Scientist: This site on a PadR-like transcriptional regulator from Kosmotoga mixes aromatic and charged side chains on helices with a loop rich in glycine and arginine. How does an 89-residue minibinder cover the greasy parts while satisfying the charges?

Target: MPGFGRGFGRGRGMWRWWQSAFLLLLIAEKPGHGYELSERLRELGLAKQGISNMGNLYRLLAELEMNGFVIADWDTSAPGPAKKIYRITDSGMMFLDEAASHILEFEKVLSEFKEKYNRLRNRKGEE

Starting binder: MVREVIRRLEEFKPSEEGRPLLQLLALLMRAKRESTDPRIRDVLLDAIGRGMDAYDESLSSEPPYSPEEVARAVSEVLDFAIRELRKLL

Structure prediction before any mutation:
Amino acid sequence: MPGFGRGFGRGRGMWRWWQSAFLLLLIAEKPGHGYELSERLRELGLAKQGISNMGNLYRLLAELEMNGFVIADWDTSAPGPAKKIYRITDSGMMFLDEAASHILEFEKVLSEFKEKYNRLRNRKGEE
Amino acid sequence: MVREVIRRLEEFKPSEEGRPLLQLLALLMRAKRESTDPRIRDVLLDAIGRGMDAYDESLSSEPPYSPEEVARAVSEVLDFAIRELRKLL
């Protein structure tokens, strides 16, 4: 089977899924508002164009909510308009477990690539 | 082994209309993690890739996918996986 698309989609699909998994992870670490979550994603150095767009962030949050991975409550504790705060659900935690397992399998592949490449370059350098 | 994986996928089929693509991906990833047969794991890896592409398209299309379009995308990924798994029987 070809490596492109295998287990990670064809580029953008992989990135969209990663954004969703990371967003859910951040919510699990600390419930938050959309703007706060956007800032935390940017601090991780994920794709700035897609993640820094608030419209795209809210689409991802809606997907997580539709899947039952998060629930939203209205936060009225501060002055001004109420804001949604997102919390992870038990189903969301189960999704994170599967996502983490899948990611760790691909980490092993990346480590092998790095190891084989370094050996190749070291052998050529010795010649 | 193969039959058990097929049964699990058939039970997810869109009898629950509007079932989202992220839940499908989690199911496929779990089935892959629980299988030791490399032939089954290869099919599920391909299905996961297709599911990730469908997830991206469902959100990036203009307009974004309707619930009906999402359900069709879920069915298409499941049908692909089940069809390929049946070849292993």

Colleague: It begins by presenting its helices 2 and 3 to that surface. All the structures and outcomes here are computed, not measured. Each design mutates the parent sequence, meaning the best binder so far.

Scientist: Could you check whether leucine 45 to histidine, aspartate 46 to asparagine and leucine in place of isoleucine 48 give the target a stronger partner?

Colleague: No, a far weaker one is predicted. In the parent's helix 3, Leu45 and Ile48 meet target Arg6, Gly7 and His102, while Asp46 grazes Arg6. The design has no reliable pose, so the cause is unclear.

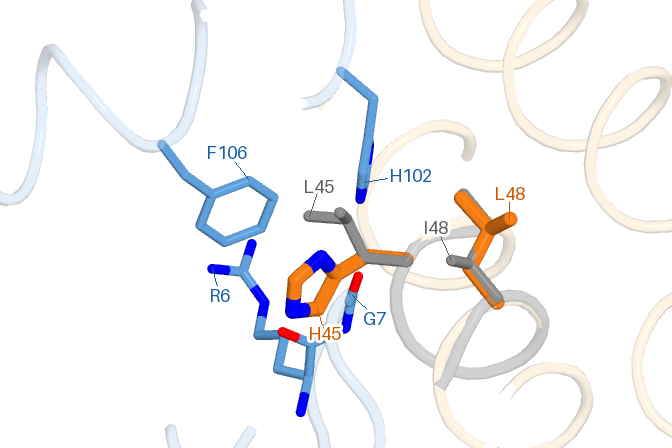
Leucine 45 to histidine and isoleucine 48 to leucine, overlaid on the parent pose near target Arg6, Gly7 and His102, with old side chains gray, new ones orange and target residues blue. In every panel, a dashed line is a polar contact in that particular model; the discussion ignores those that don't recur across predictions.

Scientist: True or false: leucine 21 to phenylalanine, arginine 33 to glutamine and isoleucine 48 to serine would outperform the parent.

Colleague: False, the design is predicted to underperform badly, and its placement is uncertain. Leu21 has no steady contact to lose, but neutral glutamine cannot reproduce helix 2's salt bridge from Arg33 to target Glu98, and serine offers target His102 less surface.

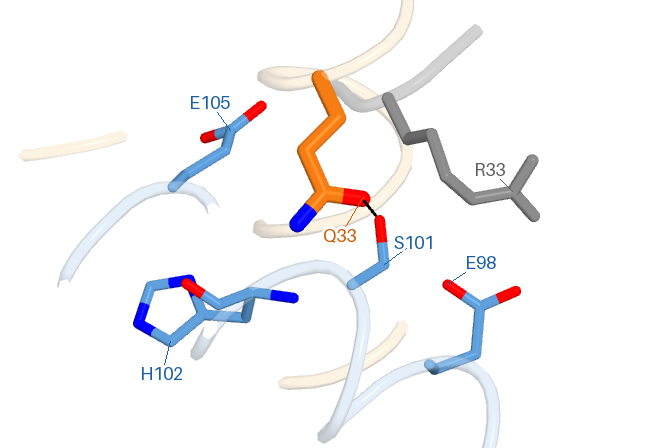
Arginine 33 to glutamine, near target Glu98 and Glu105.

Scientist: Is the design with alanine 26 to methionine, aspartate 42 to glutamate and leucine 59 to methionine a stronger binder?

Colleague: Yes, predicted stronger, and it becomes the parent sequence. On helix 2, Met26 extends alanine's contact with target Phe95 to Met94 and Glu98. On helix 3, Met59 keeps target Arg16 and Glu63 and adds Arg59 and Leu60. The longer, flexible side chains may outweigh position 42's lost salt bridge to target Arg6.

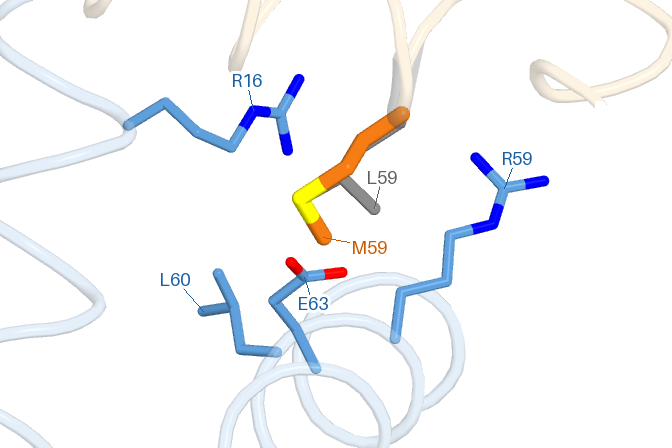
Leucine 59 to methionine, with target Arg16, Arg59, Leu60 and Glu63.

Scientist: Do glutamine 23 to lysine, lysine 32 to glutamate and aspartate 46 to glutamate disrupt association?

Colleague: Yes, the prediction is weaker association. On helix 2, Lys23 loses glutamine's hydrogen bond to the target's Asn67 backbone. Positions 32 and 46 lose salt bridges to target Glu105 and Arg6, and Glu32 may be repelled by Glu105.

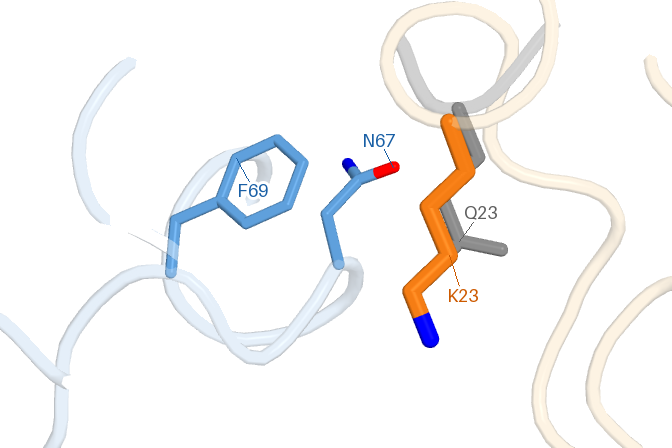
Glutamine 23 to lysine, beside target Asn67 and Phe69.

Scientist: Do methionine 29 to leucine, glutamate 42 to aspartate and aspartate 46 to glutamate weaken or strengthen binding?

Colleague: They weaken predicted binding greatly. Helix 2's Leu29 still touches target Trp17 and His102, and the bridge to target Arg6 passes from position 46 to 42. Binder Leu45 loses target Gly7, but the contacts hardly explain so large a drop.

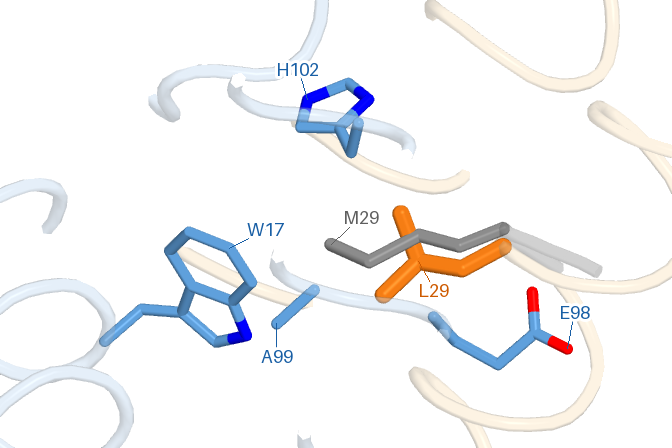
Methionine 29 to leucine, near target Trp17 and His102.

Scientist: Give me a call on leucine 22 to asparagine, glutamine 23 to methionine and arginine 50 to lysine: keep, cut or indifferent?

Colleague: Cut; predicted binding worsens. Asn22 on helix 2 gains hydrogen bonds to target Trp17 and Glu63, but puts a polar group against Phe69 and Phe95, which probably suit leucine better. Met23 loses target Asn67. Neither residue at 50 makes steady contact.

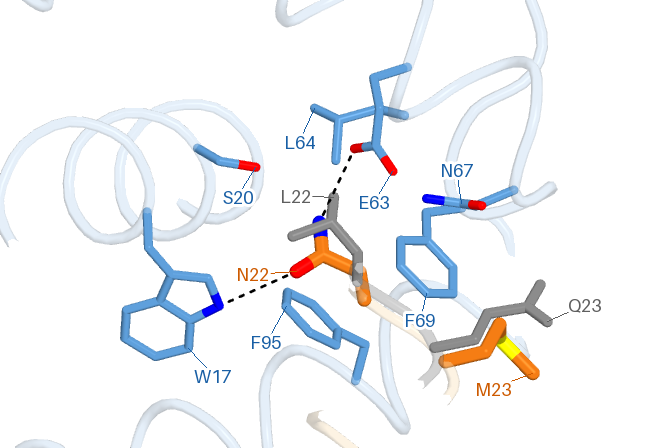
Leucine 22 to asparagine and glutamine 23 to methionine, near target Trp17, Glu63, Asn67, Phe69 and Phe95.

Scientist: Could you check whether leucine 25 to valine, leucine 45 to arginine and arginine 50 to glutamine make a stronger partner?

Colleague: No, a much weaker one is expected. The binder sits differently, with Arg45 leaving target Gly7 for Ser101, His102 and a salt bridge to Glu105. Val25 loses a faint touch on target Trp17, and position 50 stays unengaged. The new bonds apparently don't make up for the rearrangement.

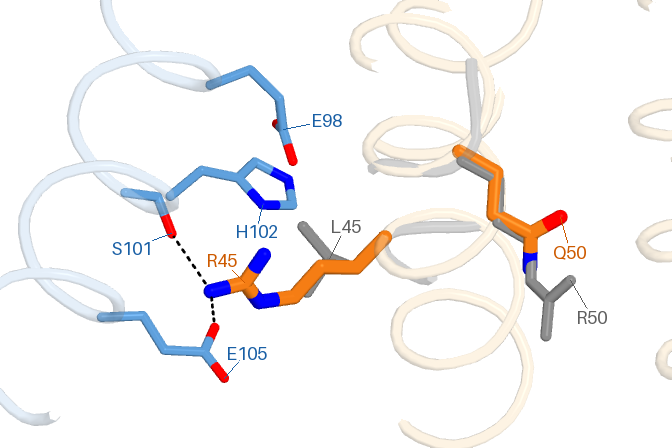
Leucine 45 to arginine and arginine 50 to glutamine, with the parent overlaid on the new pose near target Ser101, His102 and Glu105.

Scientist: True or false: arginine 33 to leucine, methionine 59 to arginine and serine 60 to arginine would beat the parent.

Colleague: False, it is predicted to fall far short, with no trustworthy pose. Leu33 cannot form the bridge to target Glu98. Met59 and Ser60 lie by target Arg16 at the end of helix 3, where added positive charge could be repelled.

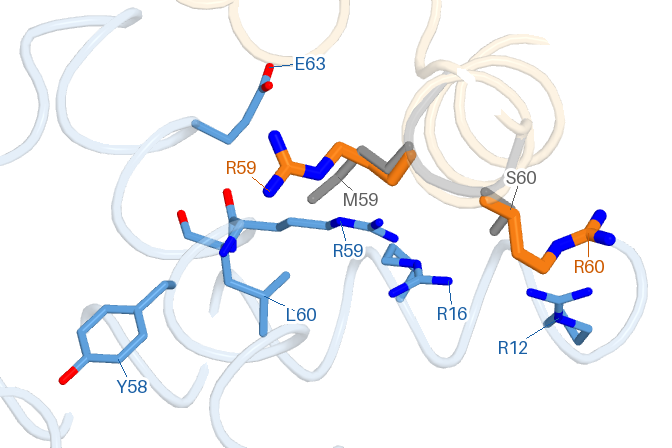
Methionine 59 to arginine and serine 60 to arginine, overlaid on the parent pose near target Arg12, Arg16 and Arg59.

Scientist: Is the design with glutamine 23 to alanine, glutamate 42 to aspartate and glycine 49 to aspartate stronger?

Colleague: Yes, stronger in the prediction, so it is the new parent. Helix 3's Gly49 only brushes the target loop, whereas Asp49 hydrogen-bonds to its backbone from Arg6 through Gly9 and pairs with Arg10. A carboxylate suits exposed backbone NH groups, which may explain the gain. Asp42 also regains target Arg6, while Ala23 packs less but bonds to target Asn67 through its own backbone.

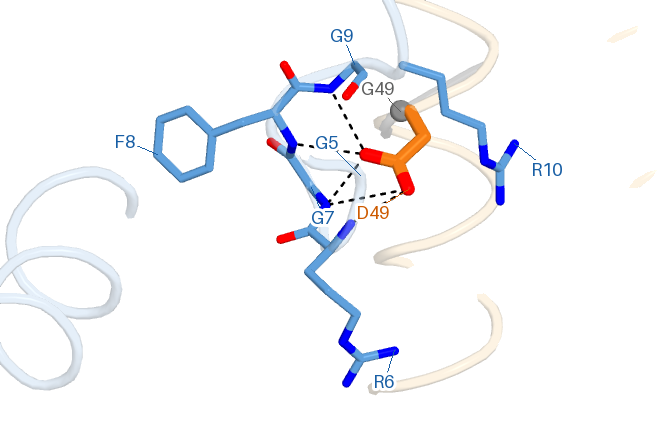
Glycine 49 to aspartate, with the target loop from Gly5 to Arg10.

Scientist: Do leucine 21 to phenylalanine, methionine 29 to phenylalanine and methionine 52 to tyrosine disrupt association?

Colleague: Yes, severely, according to the prediction. Phe21 just grazes target Glu63. Phe29 and helix 3's Tyr52 both keep target Trp17 and add contacts, including a Tyr52 hydrogen bond to target His102. But binder Asp49 and Asp53 lose some loop contacts, so perhaps the rigid rings fit less well than methionines.

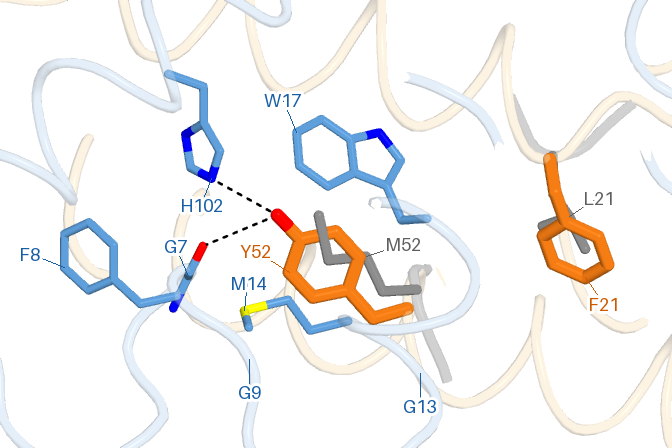
Methionine 52 to tyrosine and leucine 21 to phenylalanine, with target Gly7, Met14, Trp17 and His102.

Scientist: Do proline 20 to phenylalanine, alanine 23 to glutamine and tyrosine 55 to phenylalanine weaken or strengthen binding?

Colleague: They strengthen predicted binding, and all carry forward. In the loop before helix 2, Pro20 scarcely reaches target Asn67, while Phe20 rests on both Met66 and Asn67. Gln23 recovers target Phe69 and the Asn67 backbone. Helix 3's Phe55 gives up a hydrogen bond to target Ser20 but keeps Arg16, Trp17 and Glu63. Wider nonpolar coverage may offset that loss and some of Asp49's loop contacts.

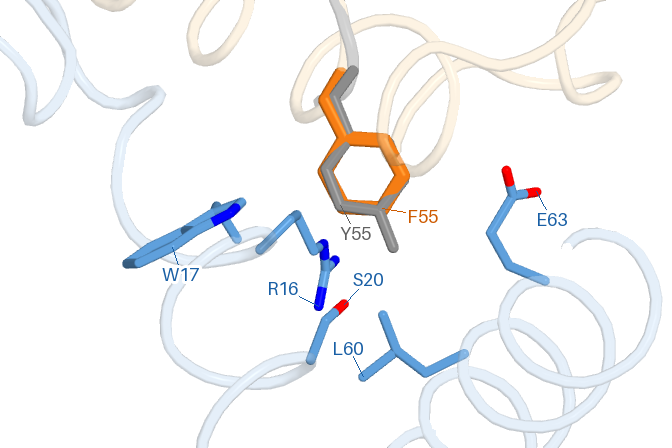
Tyrosine 55 to phenylalanine, with target Arg16, Trp17, Ser20 and Glu63.

Scientist: Your call on methionine 26 to leucine, aspartate 46 to glutamate and phenylalanine 55 to tyrosine?

Colleague: Cut; modelled binding worsens. Leu26 keeps target Phe69, Phe95 and Glu98, position 46 has no steady partner either way, and Tyr55 regains target Ser20. These contacts don't account for the decline.

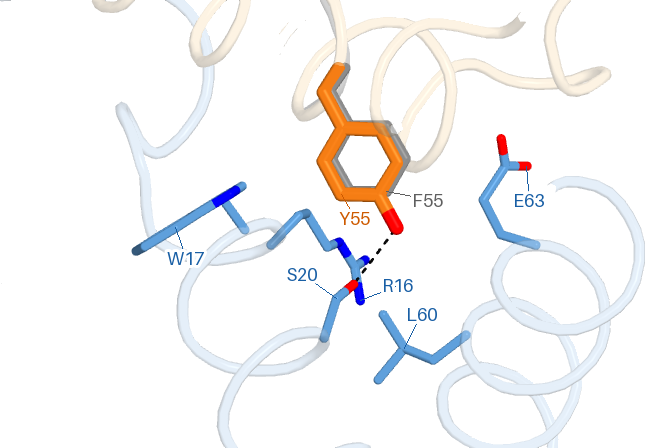
Phenylalanine 55 to tyrosine, near target Trp17, Ser20 and Glu63.

Scientist: Could you check whether phenylalanine 55 to tyrosine, methionine 59 to asparagine and serine 61 to glutamine give a stronger partner?

Colleague: No, a weaker one is predicted. Shorter, polar Asn59 stops packing against target Arg59 and Leu60, and loop position 61 still only skims that arginine. Tyr55 again bonds to target Ser20, but burying a hydroxyl may cost as much as the bond returns.

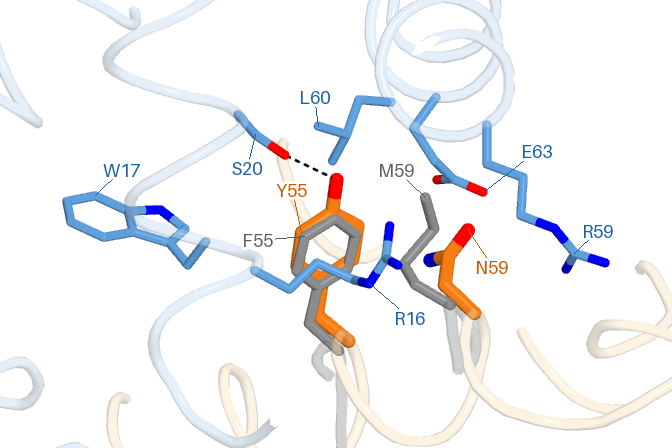
Phenylalanine 55 to tyrosine and methionine 59 to asparagine, near target Ser20, Arg59 and Leu60.

Scientist: True or false: phenylalanine 20 to leucine, lysine 32 to glutamate and aspartate 53 to serine would outperform the parent.

Colleague: False, it is expected to do far worse. Smaller Leu20 loses target Met66, and the charge reversal at 32 again breaks the bridge to target Glu105. Both plausibly hurt. Ser53 gains only faint loop contacts.

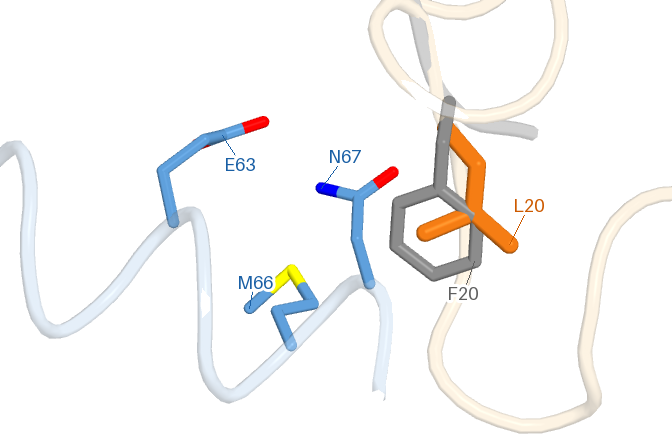
Phenylalanine 20 to leucine, beside target Met66 and Asn67.

Scientist: Is the design with methionine 26 to lysine, arginine 30 to tyrosine and leucine 45 to phenylalanine stronger?

Colleague: No, predicted far weaker. The pose shifts: Lys26 leaves target Phe95 and Glu98, helix 2's position 30 trades target Glu98 for Met94, and Phe20 loses its partners. Phe45 spreads over target Arg6, His102 and Glu105. A charge on the aromatic patch, or that extra bulk, could be displacing the binder.

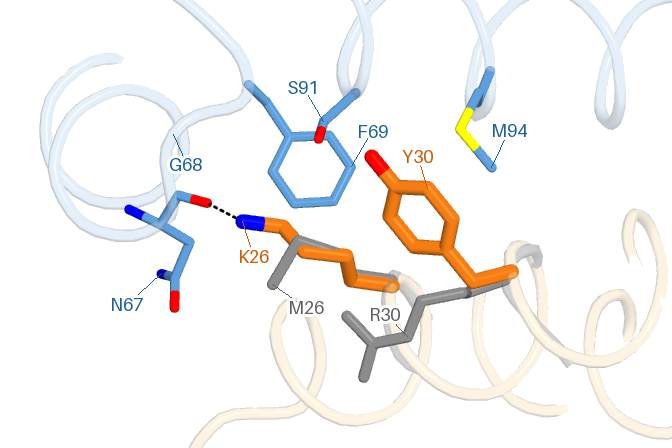
Methionine 26 to lysine and arginine 30 to tyrosine, with the parent overlaid on the new pose near target Asn67, Phe69 and Met94.

Scientist: Do leucine 22 to phenylalanine, arginine 33 to methionine and aspartate 42 to glutamate disrupt association?

Colleague: Yes, heavily in the prediction, and no dependable pose emerges. Phenylalanine may overfill Leu22's space by target Phe69 and Phe95, and Met33 lacks the charge for target Glu98. Asp42 has no steady contact in this parent.

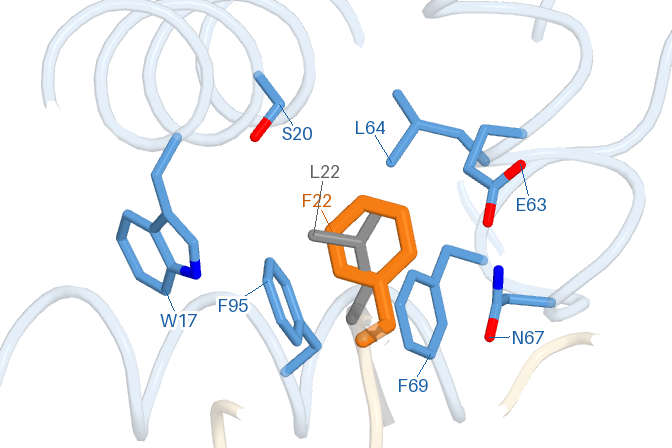
Leucine 22 to phenylalanine, near target Trp17, Phe69 and Phe95.

Scientist: Which design comes out best?

Colleague: The one carrying Phe20, Met26, Asp49, Phe55 and Met59. It is predicted to bind far better than the start, with a confidently modelled interface.

Final binder: MVREVIRRLEEFKPSEEGRFLLQLLMLLMRAKRESTDPRIRDVLLDAIDRGMDAFDESMSSEPPYSPEEVARAVSEVLDFAIRELRKLL

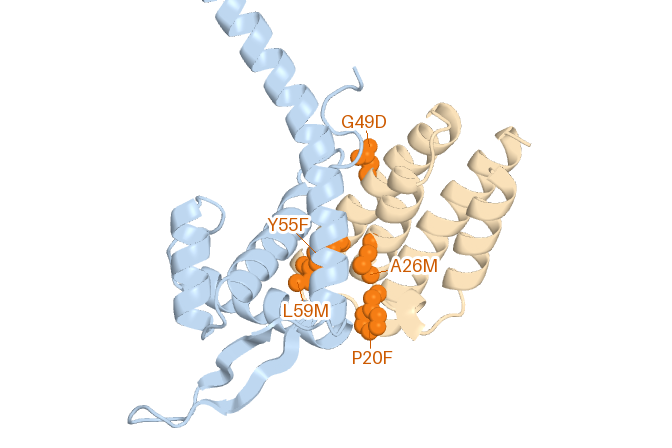
The final complex, with the target pale blue, the binder pale orange and side chains that differ from the start as orange spheres.

Scientist: So what does this target want from a binder?

Colleague: The mutations come in groups, so individual credit is tentative. The predictions favor nonpolar coverage: binder Phe20 on target Met66, Leu22 and Met26 on target Phe69 and Phe95, flexible Met29 and Met52 with Phe55 around target Trp17, Ile48 on target His102, and Met59 by target Leu60. They also favor positive binder residues, Lys32, Arg33 and Arg41, facing target Glu98 and Glu105, and Gln23 at the target's Asn67 backbone. Binder Asp49 arrives with an improvement, though its loop contacts are not steady in the final model.

On the binder, the predictions argue against removing the charges at 32 or 33, putting polar side chains at 22, 26 or 59, adding rings at 22, 29 or 52, and replacing Leu45. Extra hydrogen bonds alone are no guarantee of better predicted binding.